Minibinder edits against a DUF4143 domain-containing protein

The target is a bacterial DUF4143 domain-containing protein.

Target sequence: MENIAKITMVFNSLPGQLARENKKFVYQLVRNGARAKEYEDAIQWLIGSGLVYQVKRITKPGIPLTAYDDLSAFKLFSLDVGLLRRMLRLSSFAYAEGNRLFTEFKGAITENYILQSLVTQFKDIPYYWSSGNTAELDFIVQYKNEIIPIEVKYDENVKSRSLTIYNQKYQPKIRIRYSLKNLQFKDGLLNIPHFMSDYTTDLIKKLL

Starting binder sequence: MKHLTPEEEKKEKRYSLLIKIMLEQAGLSDDEIQAAVQEFRDSGNPSYEGADRIIDRYIEEHRRRQ

The predicted pose of the binder on its target:
């Protein structure tokens, strides 16, 4: 039996969760003073329904990735960007003039769009990676025996300190950046323009 | 009872939950929410677009009564 009121509160917190730079799920944004115990079941209902994707944290890349997950840290993304925009009350017709979240959401919308593409191409839902307070990558995926770090850039600044730190530490065969730049592979960095994201596994296959 | 594939049944449950969420947030009554979910099931169209149209119509009608 689902608790619609609690499920609705979690779901409605999603725009606020994703507007933050960190995007790690925090229960306080569901309700001031909320505890994990109060909303765990509501979150599981949303995940099980397929309305949201749960992207869990890993601290070290290893196979299988599930052996390295951090059960206490995760991000929730929408099933698709259209649903996310609806929750923001942003339509193709009208700005919500009283809603300043639109510009803060460009990164969240882009990351959600890429996640939607990745979940159709990889066996498991992606993880995210973080190294204490020094670096964070949007997605980590496994392709066969390769663990591939992924960064999503949504503006013209394509520099990624986190990809550099990860590359120095773990030396992956391929690291991926989604950006506004054209398709290119150089020195282990595969840059994929956002609109080609559905071809990610095809591109990886050609390079391995 | 309609003939839905297992995949279509999953979508029906998913988007029925979405209807409940959206109408709960909009403040519709339990009776209205139940009617909207039943209309979605009766449509035989377990798709996001089908659910979205029902959500929009029920919210618009609710607003006009306010």
């Amino acid at each position: 039996m689902e608790n619609i009121a609690k499920i609705t509160m979690v779901f409605n917190s999603l725009p606020g969760q994703l507007a933050r730079e960190n995007k790690k799920f925090v229960y306080q944004l569901v309700r001031n003073g909320a505890r994990a115990k109060e909303y765990e079941d509501a979150i599981q209902w949303l995940i099980g329904s397929g309305l949201v994707y749960q992207v869990k944290r890993i601290t070290k890349p290893g196979i299988p990735l599930t052996a390295y997950d951090d059960l206490s840290a995760f991000k929730l993304f929408s099933l698709d960007v259209g649903l996310l925009r609806r929750m923001l009350r942003l339509s193709s017709f009208a700005y919500a003039e009283g809603n300043r979240l639109f510009t803060e959401f460009k990164g969240a919308i882009t990351e959600n769009y890429i996640l939607q593409s990745l979940v159709t191409q990889f066996k498991d839902i992606p993880y995210y990676w973080s190294s204490g307070n020094t670096a964070e990558l949007d997605f980590i995926v496994q392709y066969k025996n390769e663990i591939i770090p992924i960064e999503v850039k949504y503006d013209e600044n394509v520099k990624s300190r986190s990809l550099t730190i990860y590359n120095q530490k773990y030396q992956p065969k391929i690291r991926i950046r989604y950006s506004l730049k054209n398709l290119q592979f150089k020195d282990g960095l595969l840059n994929i323009p956002h609109f080609m994201s559905d071809y990610t596994t095809d591109l990886i296959k050609k390079l391995l | 009872m309609k003939h839905l594939t297992p995949e279509e049944e999953k979508k029906e449950k998913r988007y029925s939950l979405l209807i409940k969420i959206m109408l709960e947030q909009a403040g519709l009554s339990d009776d209205e929410i139940q009617a909207a979910v039943q209309e979605f099931r009766d449509s035989g169209n377990p798709s996001y677009e089908g659910a979205d149209r029902i959500i929009d119509r029920y919210i618009e009608e609710h607003r006009r009564r306010q």

All structures here are computed models of binder and target together, and the binding outcomes are predicted from them, not measured.

Trial 1. Here is what L18E, I55L, D56E and R63N together do to the starting binder: they sharply lower its predicted affinity. Binder L18, on helix 1, originally rests against target F11, L51 and L83. On binder helix 3, D56 forms a salt bridge with target R86, I55 grazes that arginine, and R63 has no stable contact. The variant cannot be placed on the target with confidence. Putting a carboxylate in a hydrophobic patch is the likely problem, though L18E is not tested alone. The starting binder remains the reference, the best design so far and the basis for the next trial.

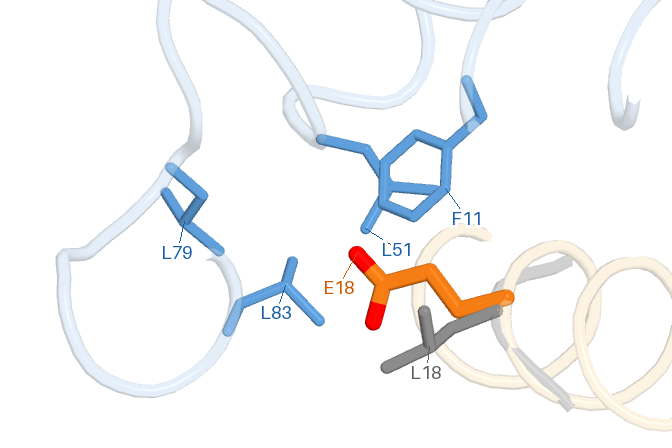
L18E with the variant laid onto the reference pose, showing the old side chain in gray, the new one in orange and target F11, L51, L79 and L83 in blue. These views use one predicted model apiece and draw its polar contacts as dashes; some don't hold up in repeat predictions, and the text doesn't count them.

Trial 2. What E24Y produces is tighter predicted binding. Binder E24, on helix 1, lies against target I4 and T8, and the tyrosine keeps both while also reaching target A5. This stretch of target helix is uncharged, so an aromatic ring probably covers it better than a carboxylate, which is costly to take out of water. E24Y is carried into the reference.

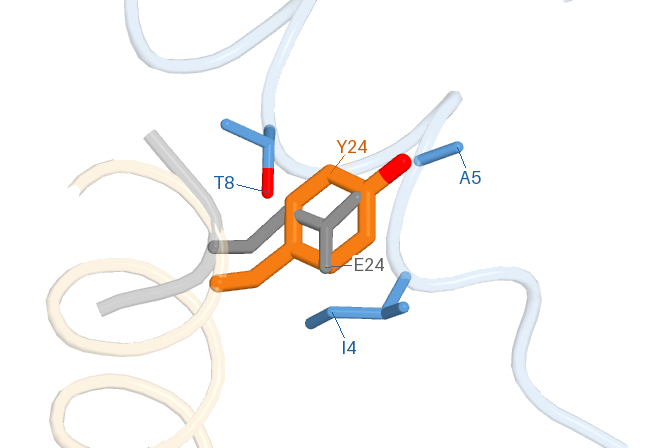
E24Y beside target I4, A5 and T8.

Trial 3. The edit is R14W, and the binder's modeled hold on the target becomes much looser. Binder R14, on helix 1, hydrogen-bonds to the backbone of target S49 and lies along target S49, G50 and L51, where a helix gives way to a loop. With tryptophan, no reliable bound arrangement emerges. A rigid indole presumably cannot reproduce the reach and hydrogen-bond geometry of arginine. The reference is unchanged.

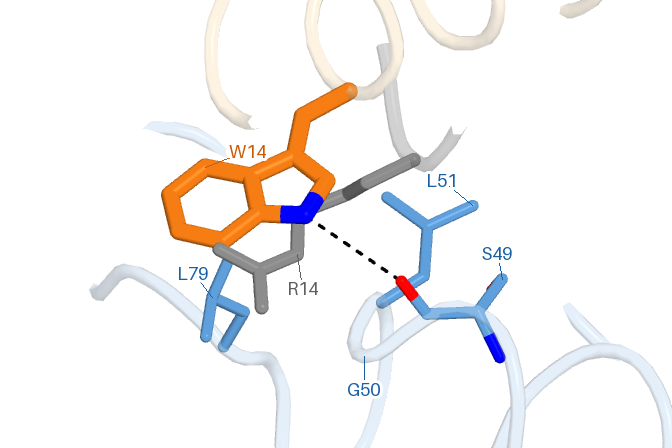
R14W beside target S49, G50, L51 and L79.

Trial 4. For K10S, R14A, I21L and Y48F, the predicted binding outlook is strongly negative. On binder helix 1, A14 loses the hydrogen bond to target S49 and touches only G50, while S10 merely brushes S49. The leucine at binder position 21 keeps target I7 and F11 but trades T8 for I4. On helix 3, binder F48 meets target D80, G82 and L83, where the tyrosine only skimmed R86. Elsewhere, binder L18 leaves target L51, and binder K20 loses both its salt bridge to target E2 and its contact with I4. The losses along helix 1 seem to outweigh the gains, but no single edit can be blamed. None is kept.

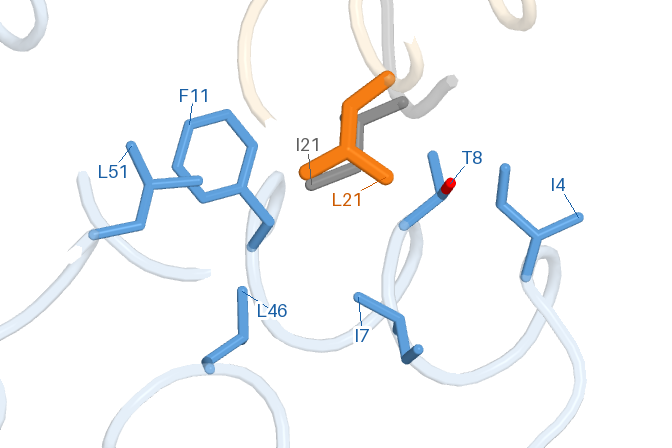
I21L among target I4, I7, T8, F11, L46 and L51.

Trial 5. Here is what Y24W does to the binder: it lowers predicted affinity. The tryptophan covers the same target residues as the tyrosine, I4, A5 and T8, and neighboring binder Q25 gains a contact with target T8. The contacts do not explain the decline, although they show that the larger ring itself reaches no new partner. The reference keeps Y24.

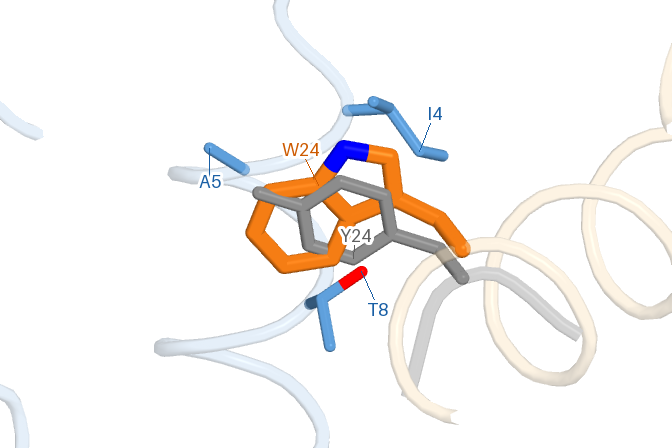
Y24W beside target I4, A5 and T8.

Trial 6. What M22W produces in the model is stronger binding. Binder M22, on helix 1, makes only glancing contact with target F11, L83, R86 and L90. The tryptophan settles against F11, L83 and R86, and binder R14 also picks up target L79. The broad indole probably fills space that methionine leaves open, extending the hydrophobic contact around binder L18. M22W joins the reference.

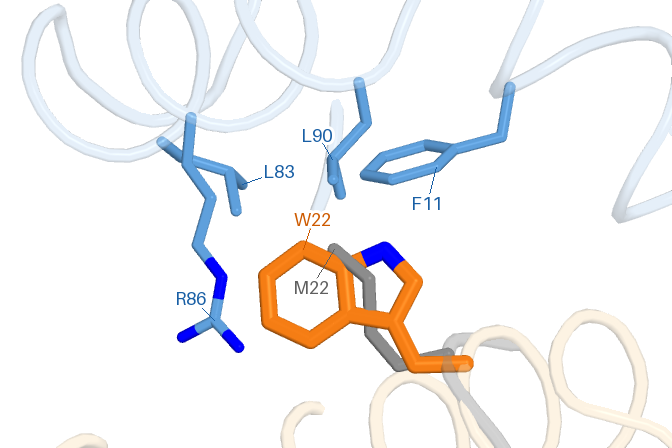
M22W with target F11, L83, R86 and L90.

Trial 7. The edits are R14H, L18D, D52F and D56Q, and the expected hold on the target is far looser. In the reference, binder R14 bonds to the target S49 backbone, binder L18 sits among target F11, L51 and L83, and binder D52 and D56 pair with target R86. The variant has no dependable placement from which to read new contacts. It removes the arginine, brings a charge to the hydrophobic patch and neutralizes both acids, any of which could contribute. The reference stands.

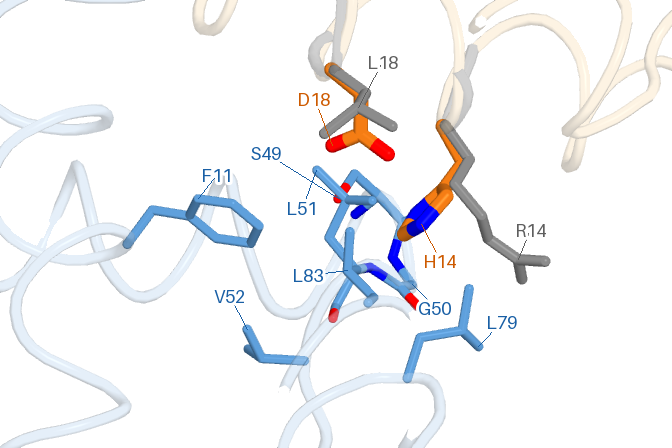
R14H and L18D with the variant laid onto the reference pose, near target F11, S49, G50, L51, V52, L79 and L83.

Trial 8. For W22I, the computed binding outlook is negative. Isoleucine at this helix 1 position still touches target R86 but loses F11 and L83. Hydrophobic character alone appears insufficient here, since a short, branched side chain cannot span the surface that the indole covers. The reference keeps W22.

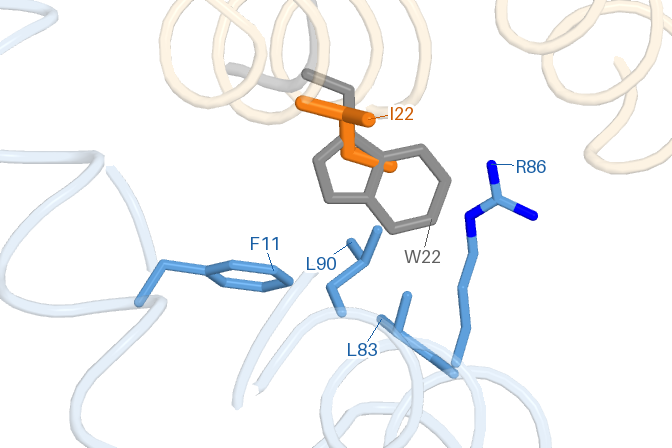
W22I with target F11, L83, R86 and L90.

Trial 9. Here is what D30E, I33Y, R41K and D52E do together: they raise predicted affinity. On binder helix 2, positions 30 and 41 have no lasting target contact before or after, while Y33 gains a faint touch on target I4. On helix 3, binder E52 keeps the salt bridge that aspartate made with target R86, using a longer side chain. Binder K20 also now lies against its salt-bridge partner, target E2. These small shifts do not clearly explain the gain or single out an edit. All four enter the reference.

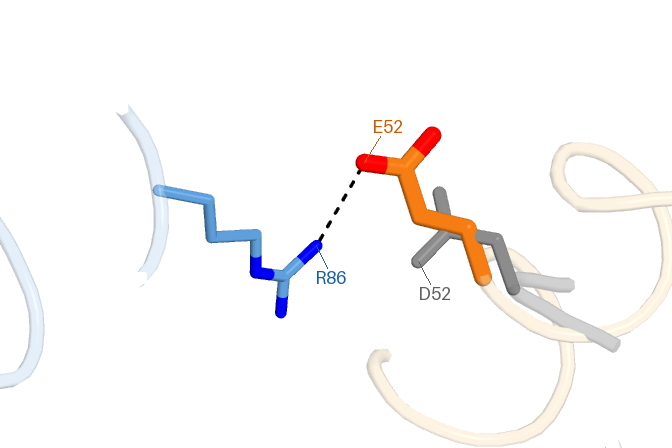
D52E beside target R86.

Trial 10. What K10N produces is essentially unaltered predicted binding. Binder K10, on helix 1, only brushes target S49, and the asparagine has no persistent contact. The position lies at the rim of the interface, where losing length and a positive charge seems to matter little. The reference keeps K10.

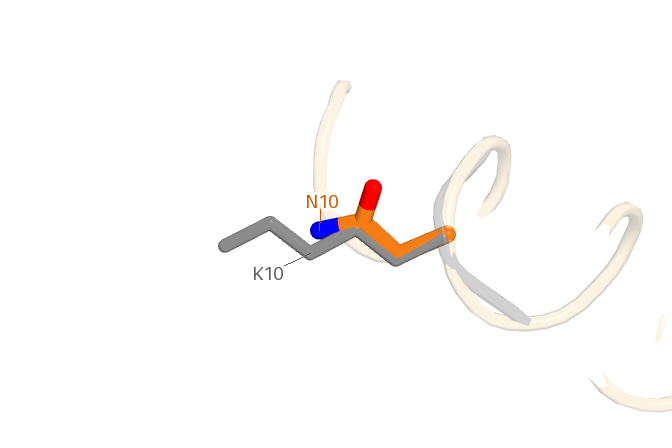
K10N, with no target residue near enough to be drawn.

Trial 11. The edits are R14K, Q25Y, E52D and D56S, and the modeled grip on the target is much weaker. Binder K14 stays against target G50, L51 and L79 but loses S49 and its hydrogen bond, despite keeping the positive charge. Further along helix 1, binder Y25 gives up the glutamine's hydrogen bond to target N12, instead leaning on target T8 and N12 and bonding to the L90 backbone. Binder D52 still pairs with target R86, but S56 hardly reaches it. The lost polar interactions plausibly outweigh the new ones, though their separate effects are unknown. The reference is unchanged.

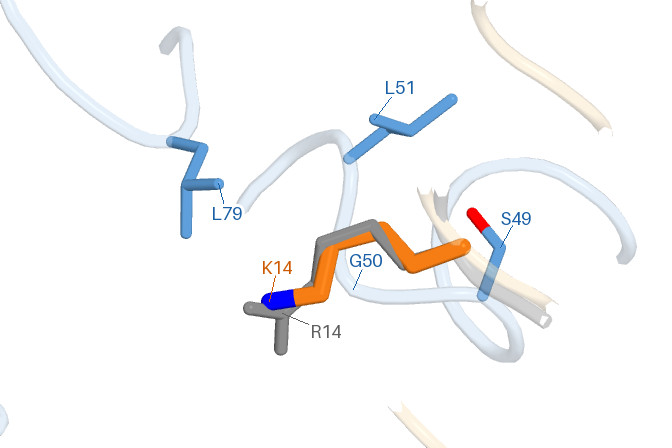
R14K beside target S49, G50, L51 and L79.

Trial 12. For L17Y, the predicted binding outlook is strongly negative. Binder L17, on helix 1, fits against target I7 and L51, whereas the tyrosine lies against target W45 and S49. The hydrogen bond from binder R14 moves from the backbone of target S49 to that of G50, and binder K20 no longer rests on target E2 and I4. The ring is probably too large for the leucine's niche and disturbs its neighbors on both sides. The reference keeps L17.

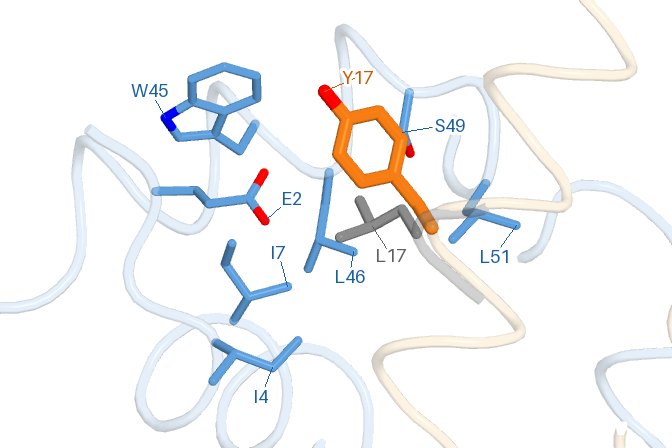
L17Y among target E2, I4, I7, W45, L46, S49 and L51.

Trial 13. Here is what R14N does to the binder: it lowers expected affinity. The asparagine touches target G50 and L79 but loses L51 and S49, including the hydrogen bond. Binder L17 gains target W45 and S49, while binder K20 sits less closely against target E2. Asparagine can donate hydrogen bonds, but it appears too short to make the one that arginine makes here. The edit is not kept.

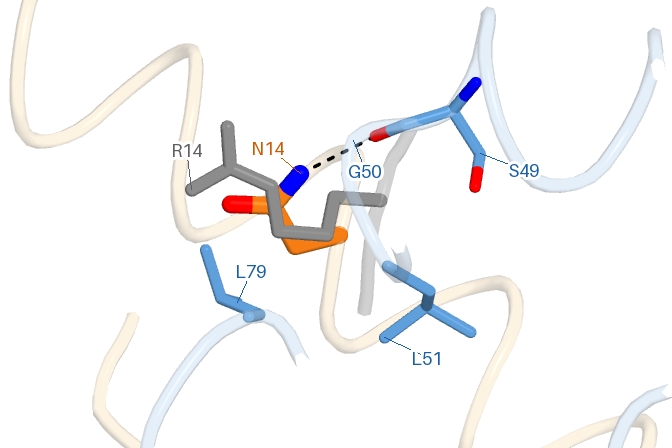
R14N beside target S49, G50, L51 and L79.

Trial 14. What R14Y produces is weaker computed binding. The tyrosine covers target G50, L51 and L79 but neither lies against S49 nor bonds to it. Binder K13 now touches target S49 and bonds to the G48 backbone, and binder L17 gains target W45, but binder W22 loses target F11. This suggests that helix 1 settles differently, and that its new contacts do not repay those lost. The reference stands.

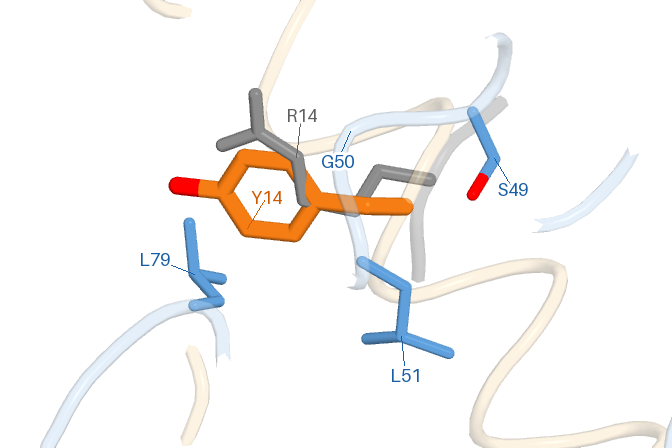
R14Y beside target S49, G50, L51 and L79.

Trial 15. The edits are Y15F, L18F, Y24R and Y33F, and the predicted hold on the target is far looser. On binder helix 1, F15 loses the tyrosine's contact with target L79, F18 keeps target L51 and L83 but loses F11, and R24 still covers target I4, A5 and T8. On helix 2, binder F33 gives up the faint touch on target I4. Binder W22 also trades target L83 for M87, and binder K20 eases away from target E2. A bulkier residue at position 18 may unsettle the hydrophobic center, but the other edits could contribute as well. None is kept.

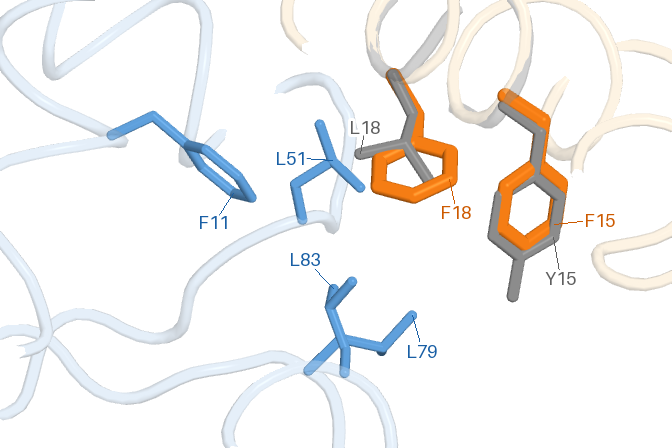
L18F and Y15F with target F11, L51, L79 and L83.

Trial 16. For R14H alone, the modeled binding outlook is negative. The histidine keeps target G50, L51 and L79, but the hydrogen bond to target S49 now runs from backbone to backbone. As with R14Y, binder K13 touches target S49 and bonds to the G48 backbone, while binder W22 loses target F11. Binder L17 also gains target L46. A main-chain bond may require helix 1 to sit differently, at a cost further along its length. The reference keeps R14.

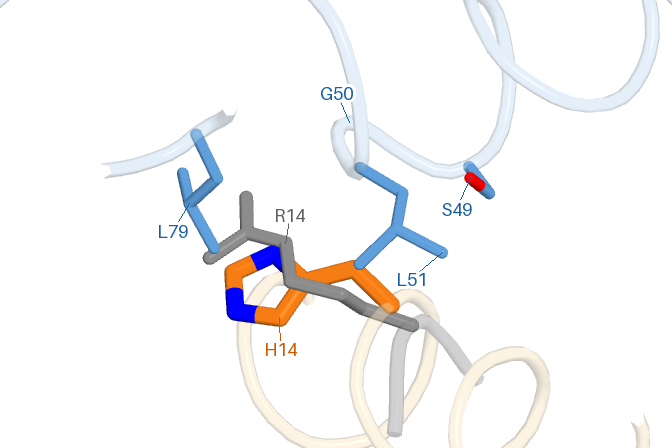
R14H beside target S49, G50, L51 and L79.

The best design overall is the reference from trial 9, carrying M22W, E24Y, D30E, I33Y, R41K and D52E. It is predicted to bind far better than the starting binder, and its interface is modeled with confidence.

Final binder sequence: MKHLTPEEEKKEKRYSLLIKIWLYQAGLSEDEYQAAVQEFKDSGNPSYEGAERIIDRYIEEHRRRQ

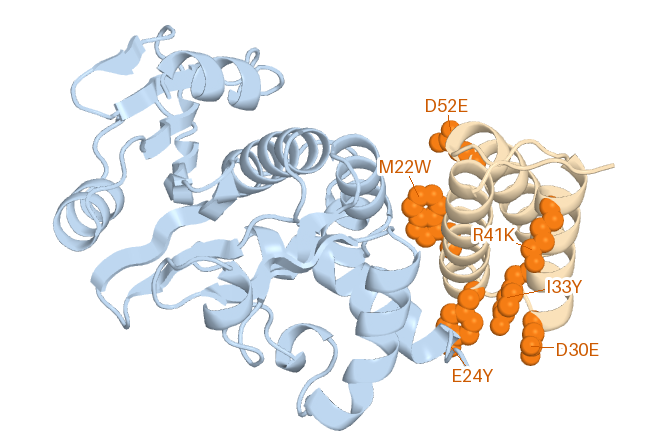
The whole final complex, with the target in pale blue, the binder in pale orange and the side chains that differ from the start as orange spheres.

The predictions favor a binder whose helix 1 lays a closely fitted hydrophobic face over target I7, F11, L51 and L83. That face has leucines at binder positions 17 and 18, isoleucine at 21 and tryptophan at 22, which does better than methionine or isoleucine. At binder position 24, tyrosine is favored over glutamate or tryptophan for covering target I4, A5 and T8. Position 14 favors arginine, whose long side chain reaches the target S49 backbone, and every replacement tested alone fares worse.

Around this center, the favored design sets binder Y15 against target L79, pairs binder K20 with target E2 and binder Q25 with target N12, and offers acids at binder positions 52 and 56 to target R86. Support for these choices, and for L18 and I21, is less direct, because K20 is never edited and the others change only in combination. The predictions argue against replacing binder R14, putting a bulky ring at 17 or shrinking 22. More tentatively, they also disfavor a charge or an aromatic ring at 18 and removal of the acids that face target R86.